Student: The target is a YdhG-like domain-containing protein from Alphaproteobacteria.

Its sequence: MTDPLADPPFIDPQVARRFAEFPVELRAGLLELRAMIFAVAARLPEIGRIEETLKWGQPAYLTPETKAGSTLRLGMPKTGGFAIYAHCQSRIIPTFRDRFPQDFTYEGNRAVLFEPGAALPEDKLSFLIAHALRYHLRQSRAS

The starting minibinder: NEEEEDERQAKKLMRLFKRWDYYLEKYRNGEISRKEFKKKVREFFEELKKFDVKRLAKHDEEVSEELGMMQDYMRTPEFQKMMAEN

Computed backbone of the complex, before any changes:
Amino acid sequence: MTDPLADPPFIDPQVARRFAEFPVELRAGLLELRAMIFAVAARLPEIGRIEETLKWGQPAYLTPETKAGSTLRLGMPKTGGFAIYAHCQSRIIPTFRDRFPQDFTYEGNRAVLFEPGAALPEDKLSFLIAHALRYHLRQSRAS
Amino acid sequence: NEEEEDERQAKKLMRLFKRWDYYLEKYRNGEISRKEFKKKVREFFEELKKFDVKRLAKHDEEVSEELGMMQDYMRTPEFQKMMAEN
């Protein structure tokens, strides 16, 4: 059953099911992060199509046509709440933390963490998302 | 050449990761038992021995990302508990 708040609607029923499995108190925030990922992707034609799938049990967001992005994931940290994850060997989370050291809670170099019901500042989080979705473009300009 | 061989090996390794992730989904959905899933995990590690995973991850971004996500999954309490139980 797709969540009526999902924007855009789910295409992959396995991803829809994973969102329905999240605790109800976390689901709205995770859907909001999902919507931000798609909204940012819509403003970045250079990354091509965004693909939503499951990676190791987590909703994941890839750019398979261009390989422009580093994979973002959504999920639940051990400490409770919800989170957006980036590749821990990348500069994505460290760069975001350097810019906003006091605005968010972080888990190492892999995640930004949120409490249930937290306000999600789109302007700041769009910076993180855009960095991840374009992560490899700066490295691909060599002829 | 070495670059072409590395690309071939990276593609094979990615198929191996995707296969294990596929069986994880079947296990999560109740389509295979814990015993069956543990067998797939053991088979995965035996096949993984055929690859220089460290070198491939250093030179292939897709391999590097997938390896990281797999390792994160392996740190979860549910994976640790599942592998420890008989």
């Amino acid at each position: 059953m797709t969540d009526p708040l999902a924007d855009p609607p789910f295409i992959d029923p396995q991803v829809a099911r994973r969102f329905a499995e999240f605790p109800v108190e976390l689901r709205a925030g995770l859907l909001e992060l999902r919507a931000m990922i798609f909204a940012v992707a819509a403003r970045l034609p250079e990354i091509g199509r965004i693909e939503e799938t499951l990676k190791w049990g987590q909703p994941a967001y890839l750019t398979p046509e261009t390989k422009a992005g580093s994979t973002l994931r959504l999920g639940m940290p051990k400490t409770g709440g919800f989170a957006i994850y980036a590749h821990c060997q990348s500069r994505i989370i460290p760069t975001f933390r350097d810019r906003f050291p006091q605005d968010f809670t972080y888990e190492g170099n892999r995640a930004v963490l949120f409490e249930p019901g937290a306000a999600l500042p789109e302007d700041k989080l769009s910076f993180l998302i855009a960095h991840a979705l374009r992560y490899h473009l700066r490295q691909s300009r060599a002829s | 050449n070495e670059e072409e061989e590395d690309e071939r090996q990276a593609k094979k390794l990615m198929r191996l990761f995707k296969r294990w992730d596929y069986y994880l989904e079947k296990y999560r959905n109740g389509e295979i038992s814990r015993k069956e899933f543990k067998k797939k995990v053991r088979e995965f590690f035996e096949e993984l021995k055929k690859f220089d995973v460290k070198r491939l991850a250093k030179h292939d971004e897709e391999v590097s990302e997938e390896l990281g996500m797999m390792q994160d999954y392996m740190r979860t309490p549910e994976f640790q508990k599942m592998m420890a139980e008989n």

What is the site like?

Tutor: Binder helices 1 and 4 gather around the target's loop residue W56. Nearby, the target offers positively charged K55, R73 and R110 on strands, and S70, T71, H87, Y135 and H136 on loops. The structures here are modeled, so every effect on binding is a prediction, not a measurement. Each variant makes swaps in the parent, the best binder so far, and is compared with it.

Student: Binder R28 lies near the target's like-charged R18, while binder M69 nestles among target K55, W56, T71 and R73. What does R28H with M69Q do?

Tutor: Predicted affinity is far lower. The binder cannot be placed reliably, so there are no new contacts to interpret, and neither swap can take the blame alone.

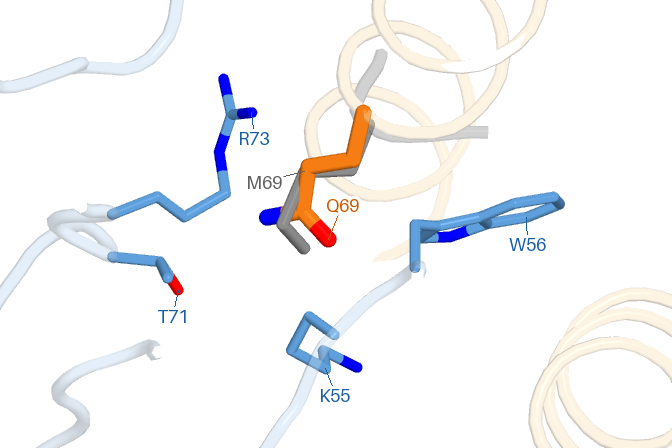
M69Q beside target K55, W56, T71 and R73, with the old side chain gray, the new one orange and target residues blue. These views use one predicted model apiece and draw its polar contacts as dashes; a bond that most other predictions lack is treated as absent in the text.

Student: How about F17Y with D72I? Binder F17 touches target W56, and binder D72 forms salt bridges with target R73 and R110.

Tutor: That variant ranks lower. The tyrosine still touches W56, while the isoleucine only rests against R110. Losing the salt bridges is a plausible cause, though the swaps aren't separated.

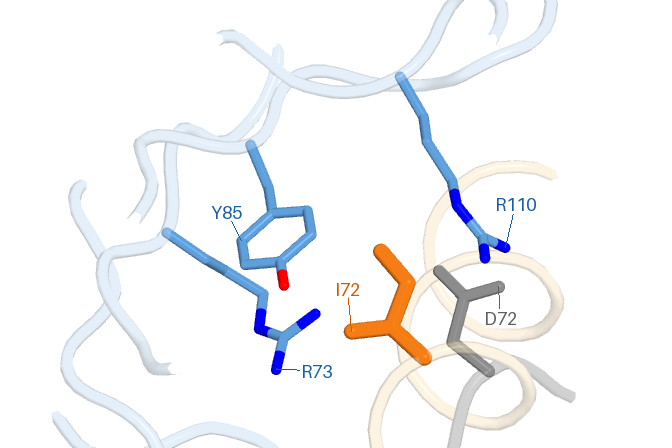
D72I with target R73, Y85 and R110.

Student: Binder E65, on helix 4, hydrogen-bonds to target S70 and T71 and lies against H87. What happens with E65L?

Tutor: Computed binding goes down. Leucine touches T71 and H87, but its side chain cannot accept hydrogen bonds, which this polar loop probably needs.

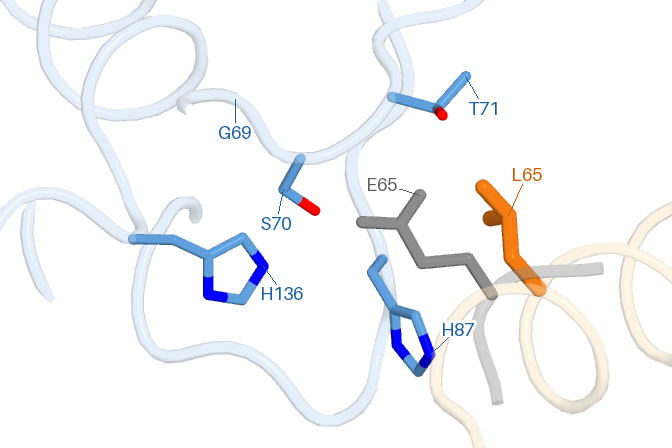
E65L with target S70, T71, H87 and H136.

Student: And M69F, where methionine meets target K55, W56, T71 and R73?

Tutor: It is expected to be a weaker binder. The ring reaches the same residues, but binder E66 loses its salt bridge to K55. Flexible methionine may fit this spot better than a rigid ring.

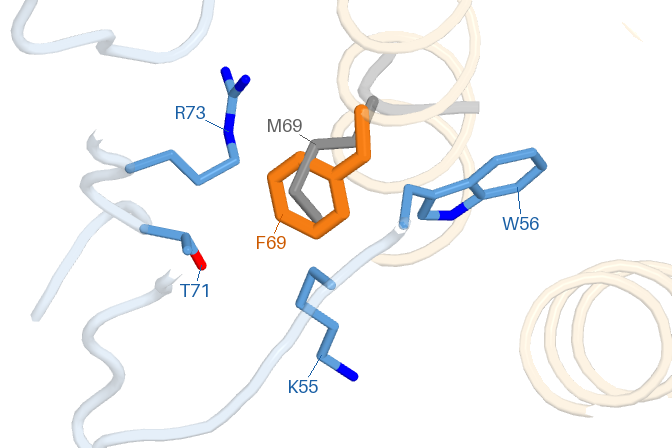
M69F among target K55, W56, T71 and R73.

Student: What about D72L alone, replacing the aspartate paired with target R73 and R110?

Tutor: Predicted affinity is lower. Leucine lies against target Y85 and R110, and contacts appear elsewhere, but they apparently cannot replace a negative charge between two arginines.

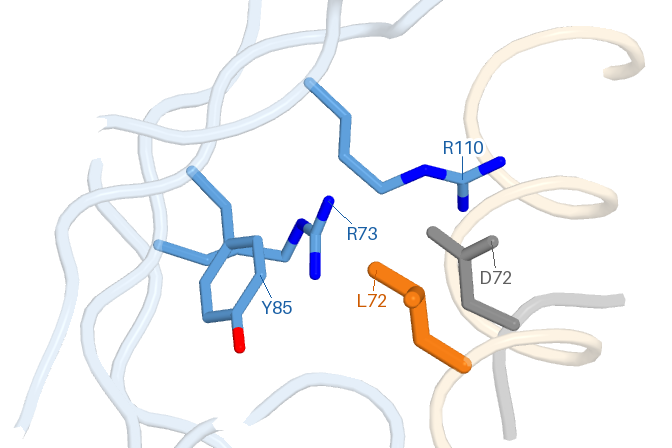
D72L with target R73, Y85 and R110.

Student: Binder D21, on helix 1, touches target W56 and hydrogen-bonds to its backbone. Suppose D21I joins M69F, which also borders W56?

Tutor: Computed binding drops sharply. Both new side chains touch W56, but the backbone hydrogen bond is gone. Since M69F alone costs less, D21I seems to add damage of its own.

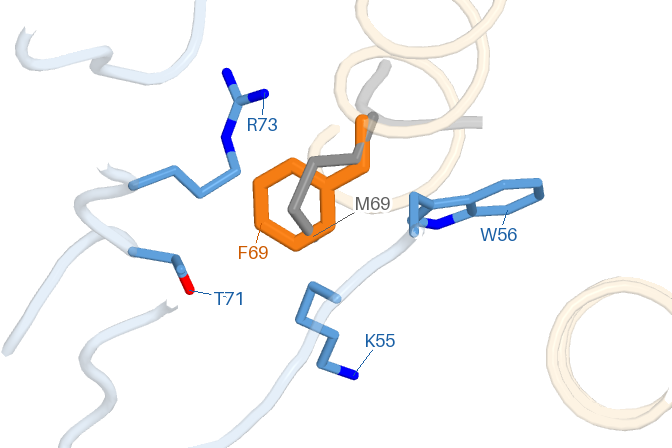
The M69F half of the pair, with target K55, W56, T71 and R73.

Student: What if D21F alone replaces that hydrogen-bonding aspartate?

Tutor: It ranks lower. Phenylalanine leans on target K55 and W56, but the added bulk probably doesn't repay the lost backbone bond.

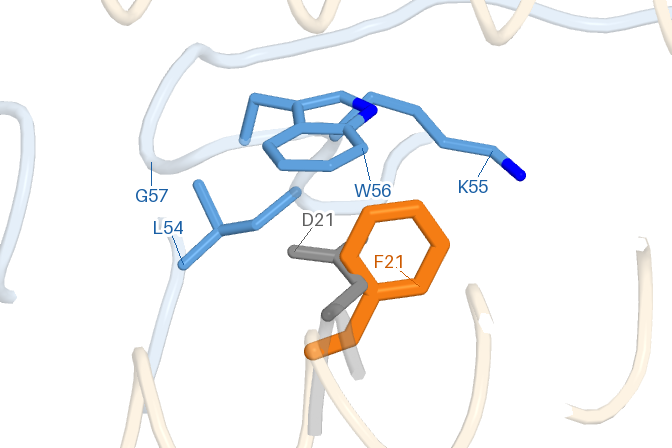
D21F beside target L54, K55, W56 and G57.

Student: R28A removes the helix 1 charge near target R18. How does it fare?

Tutor: It is predicted to destabilize the complex. Alanine only grazes target R17. Removing a repulsion would ordinarily help, so the contacts don't explain this result.

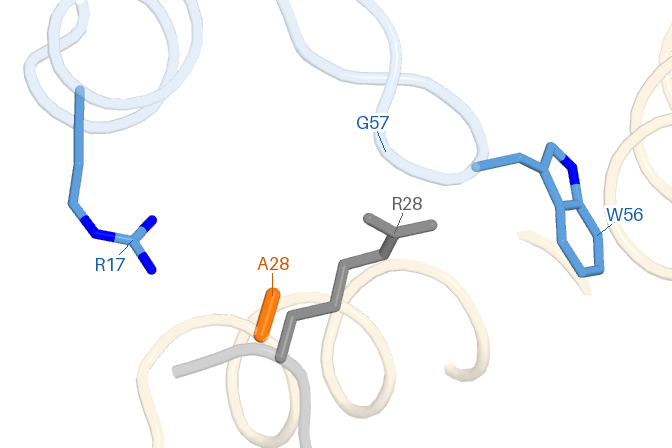
R28A with target R17, W56 and G57.

Student: Binder E66, on helix 4, has a salt bridge to target K55 and a hydrogen bond to W56. What does E66F do?

Tutor: Predicted affinity is much lower. The ring hardly reaches W56, and both polar links vanish, which likely accounts for some of the drop.

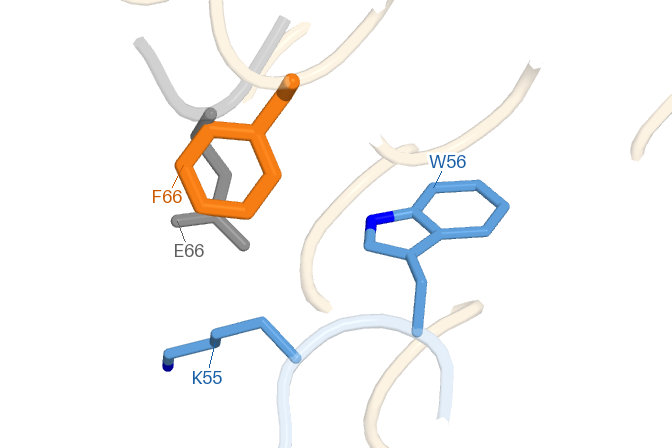
E66F beside target K55 and W56.

Student: And M69R with M70Y? Both methionines touch target W56, and M69 also meets target K55, T71 and R73.

Tutor: This is expected to be a far weaker binder, and its placement is too uncertain to read. Arginine may be repelled by K55 and R73, or tyrosine may crowd W56.

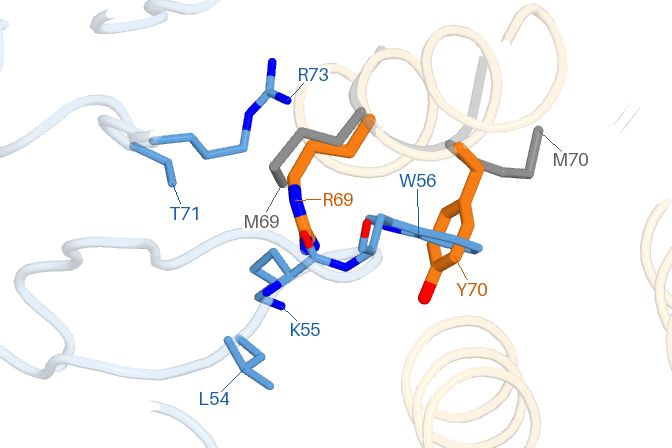
M69R and M70Y laid onto the parent's pose, with target L54, K55, W56, T71 and R73.

Student: How about E66A, trimming the glutamate that holds target K55 and W56?

Tutor: Computed binding goes down. Alanine just brushes W56. With small and large replacements both losing, glutamate's polar bonds appear to be what matters.

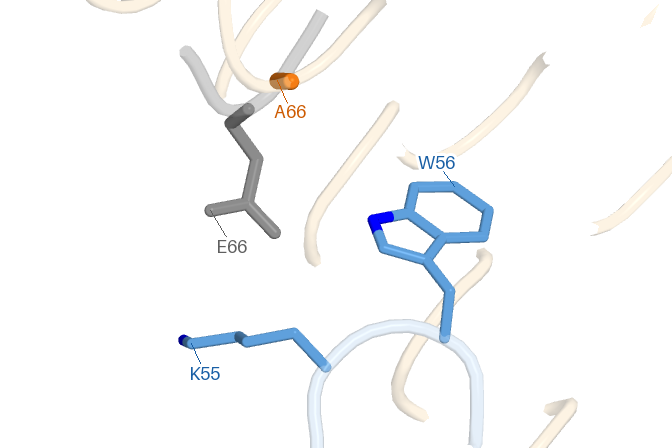
E66A beside target K55 and W56.

Student: Binder M70 rests against target W56. What comes of M70Q?

Tutor: The variant ranks lower. Glutamine keeps the contact, but its polar amide is presumably a poorer partner for the indole ring than methionine is.

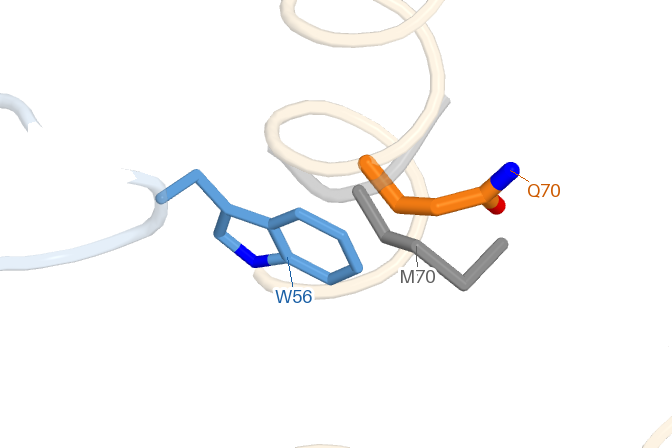
M70Q next to target W56.

Student: Binder E61, on helix 4, touches target H136. What about E61F?

Tutor: Predicted affinity is higher, and this becomes the parent. Phenylalanine spreads across target S70, H87, Y135 and H136, and a ring probably suits that largely aromatic patch. Elsewhere, binder S64 gains a hydrogen bond to target Q89, while binder P77 leaves target K78.

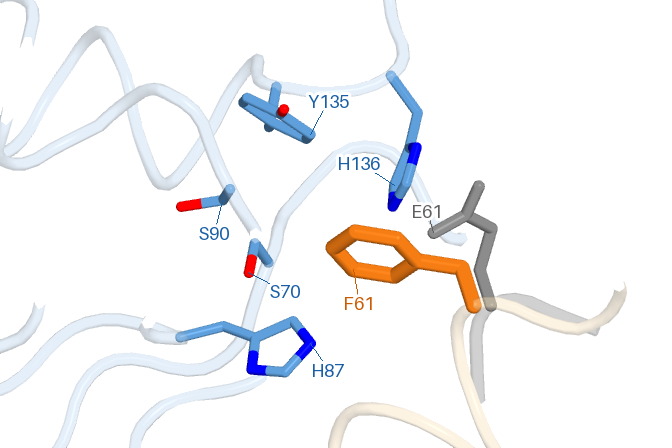
E61F with target S70, H87, S90, Y135 and H136.

Student: In this parent, binder E25 touches target Q14, and binder F61 occupies that patch. What does E25K with F61P do?

Tutor: It is predicted to destabilize the complex severely. Lysine hydrogen-bonds to the backbone of target L54, but proline makes no lasting contact. Losing the ring and perhaps distorting helix 4 could explain it, though neither swap is isolated.

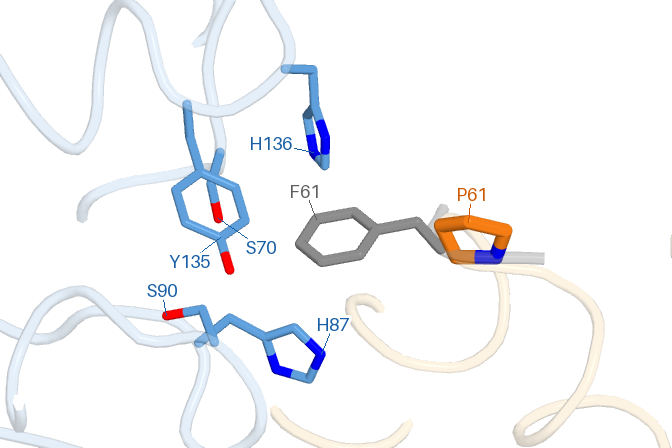
F61P with target S70, H87, S90, Y135 and H136.

Student: Binder G68, on helix 4, has no consistent contact with the target. And G68E?

Tutor: It ranks lower. Glutamate forms salt bridges with target R73 and R110 and hydrogen bonds with H87 and the C88 backbone. However, the binder shifts: its F17 and L24 lose contact with target W56, and its D21 loses the backbone bond. The local gain seems to cost helix 1 its grip.

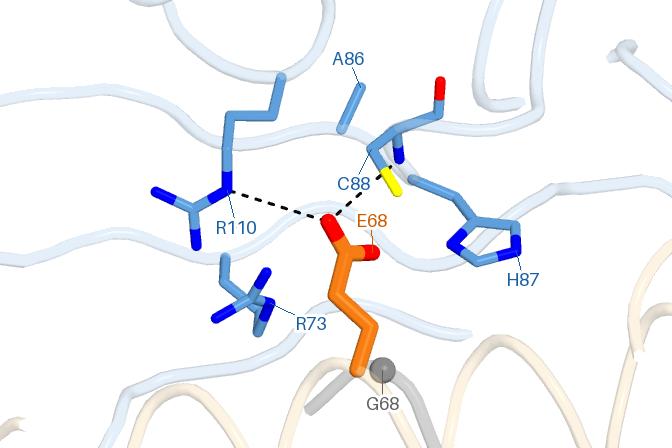
G68E with target R73, A86, H87, C88 and R110.

Student: What about E65M, at the glutamate bonded to target S70 and T71?

Tutor: Computed binding falls steeply, and no dependable arrangement of the complex emerges. As with leucine, the missing hydrogen bonds are the likely reason.

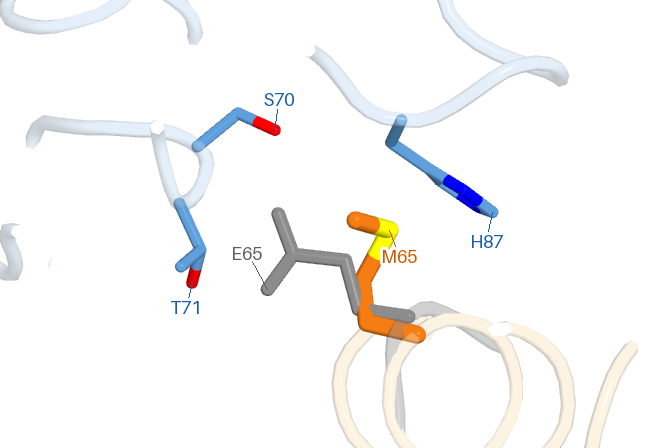
E65M laid onto the parent's pose, with target S70, T71 and H87.

Student: Binder F17, on helix 1, lies against target W56. How does F17L fare?

Tutor: It is expected to be a stronger binder, so the parent now carries F17L and E61F. Leucine only skims W56, so the contacts don't explain the gain. Perhaps a smaller side chain lets its neighbors settle around the tryptophan.

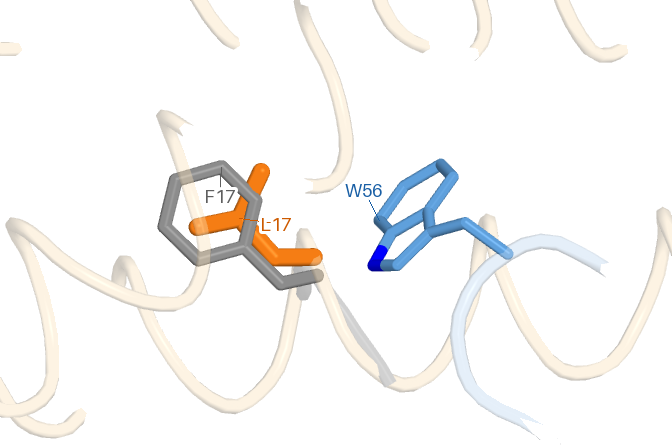
F17L next to target W56.

Student: Binder E25 now just brushes target Q14 and L54, and binder G68 still lacks a partner. What happens with E25K plus G68E?

Tutor: The pair is predicted to stabilize the complex, and both swaps are kept. Lysine lies along L54 and hydrogen-bonds to its backbone. Glutamate bonds to target H87 and the C88 backbone and forms a salt bridge with R110, this time without the binder shifting. Either E25K or the inherited F17L may help accommodate it, so the credit can't be divided.

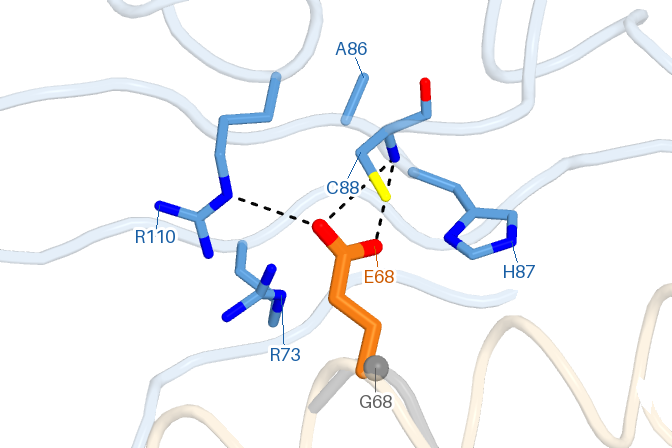
The G68E half of the pair, with target R73, A86, H87, C88 and R110.

Student: And D21I with E68L? Binder D21 touches target K55 and W56 and bonds to the latter's backbone, while binder E68 holds target H87, C88 and R110.

Tutor: Predicted affinity is far lower. Isoleucine touches W56, and leucine meets target H87 and Q89, but the polar bonds at both positions disappear. Binder K25 also loses its bond to target L54. Nonpolar contact seems a poor substitute, though each swap's share is unknown.

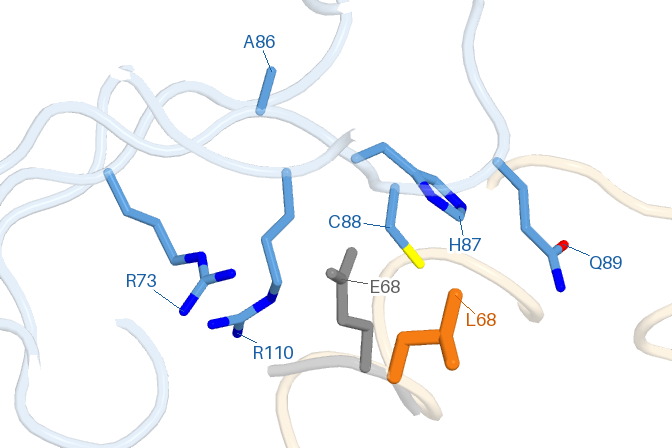
E68L with target R73, H87, C88, Q89 and R110.

Student: Which design comes out best overall?

Tutor: The one carrying F17L, E25K, E61F and G68E, whose predicted affinity is far higher than the starting design's.

Its sequence: NEEEEDERQAKKLMRLLKRWDYYLKKYRNGEISRKEFKKKVREFFEELKKFDVKRLAKHDFEVSEELEMMQDYMRTPEFQKMMAEN

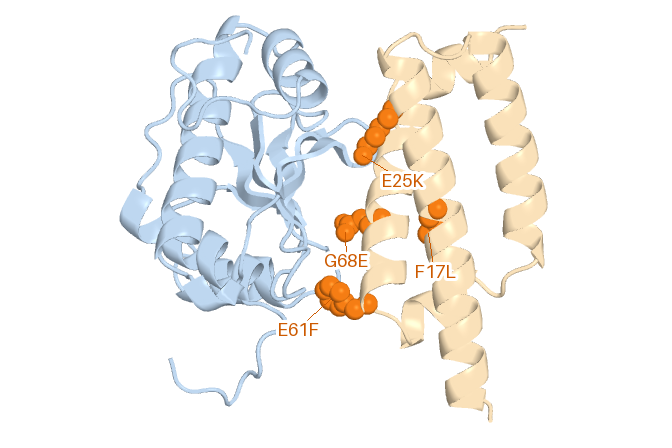
The whole final complex, with the target pale blue, the binder pale orange and side chains that differ from the start as orange spheres.

Student: So what does this target want from a binder?

Tutor: The predictions favor a nonpolar cradle for target W56, built from binder W20, L24, M69, M70 and Y73. Methionine outranks the replacements tried at 69 and 70, and leucine is preferred to phenylalanine at 17. They also favor an aromatic ring at binder position 61, against target H87, Y135 and H136.

Around these, they favor acidic side chains with specific partners: binder D21 for the backbone of target W56, E65 for target S70 and T71, E66 for target K55 and W56, and D72 for target R73 and R110. Binder K25 and E68 are favored together, with L17 present, reaching target L54 on one side and H87, C88 and R110 on the other.

They disfavor trading those bonded acids for nonpolar side chains, shrinking binder R28 to alanine, and adding contacts that pull helix 1 away from target W56.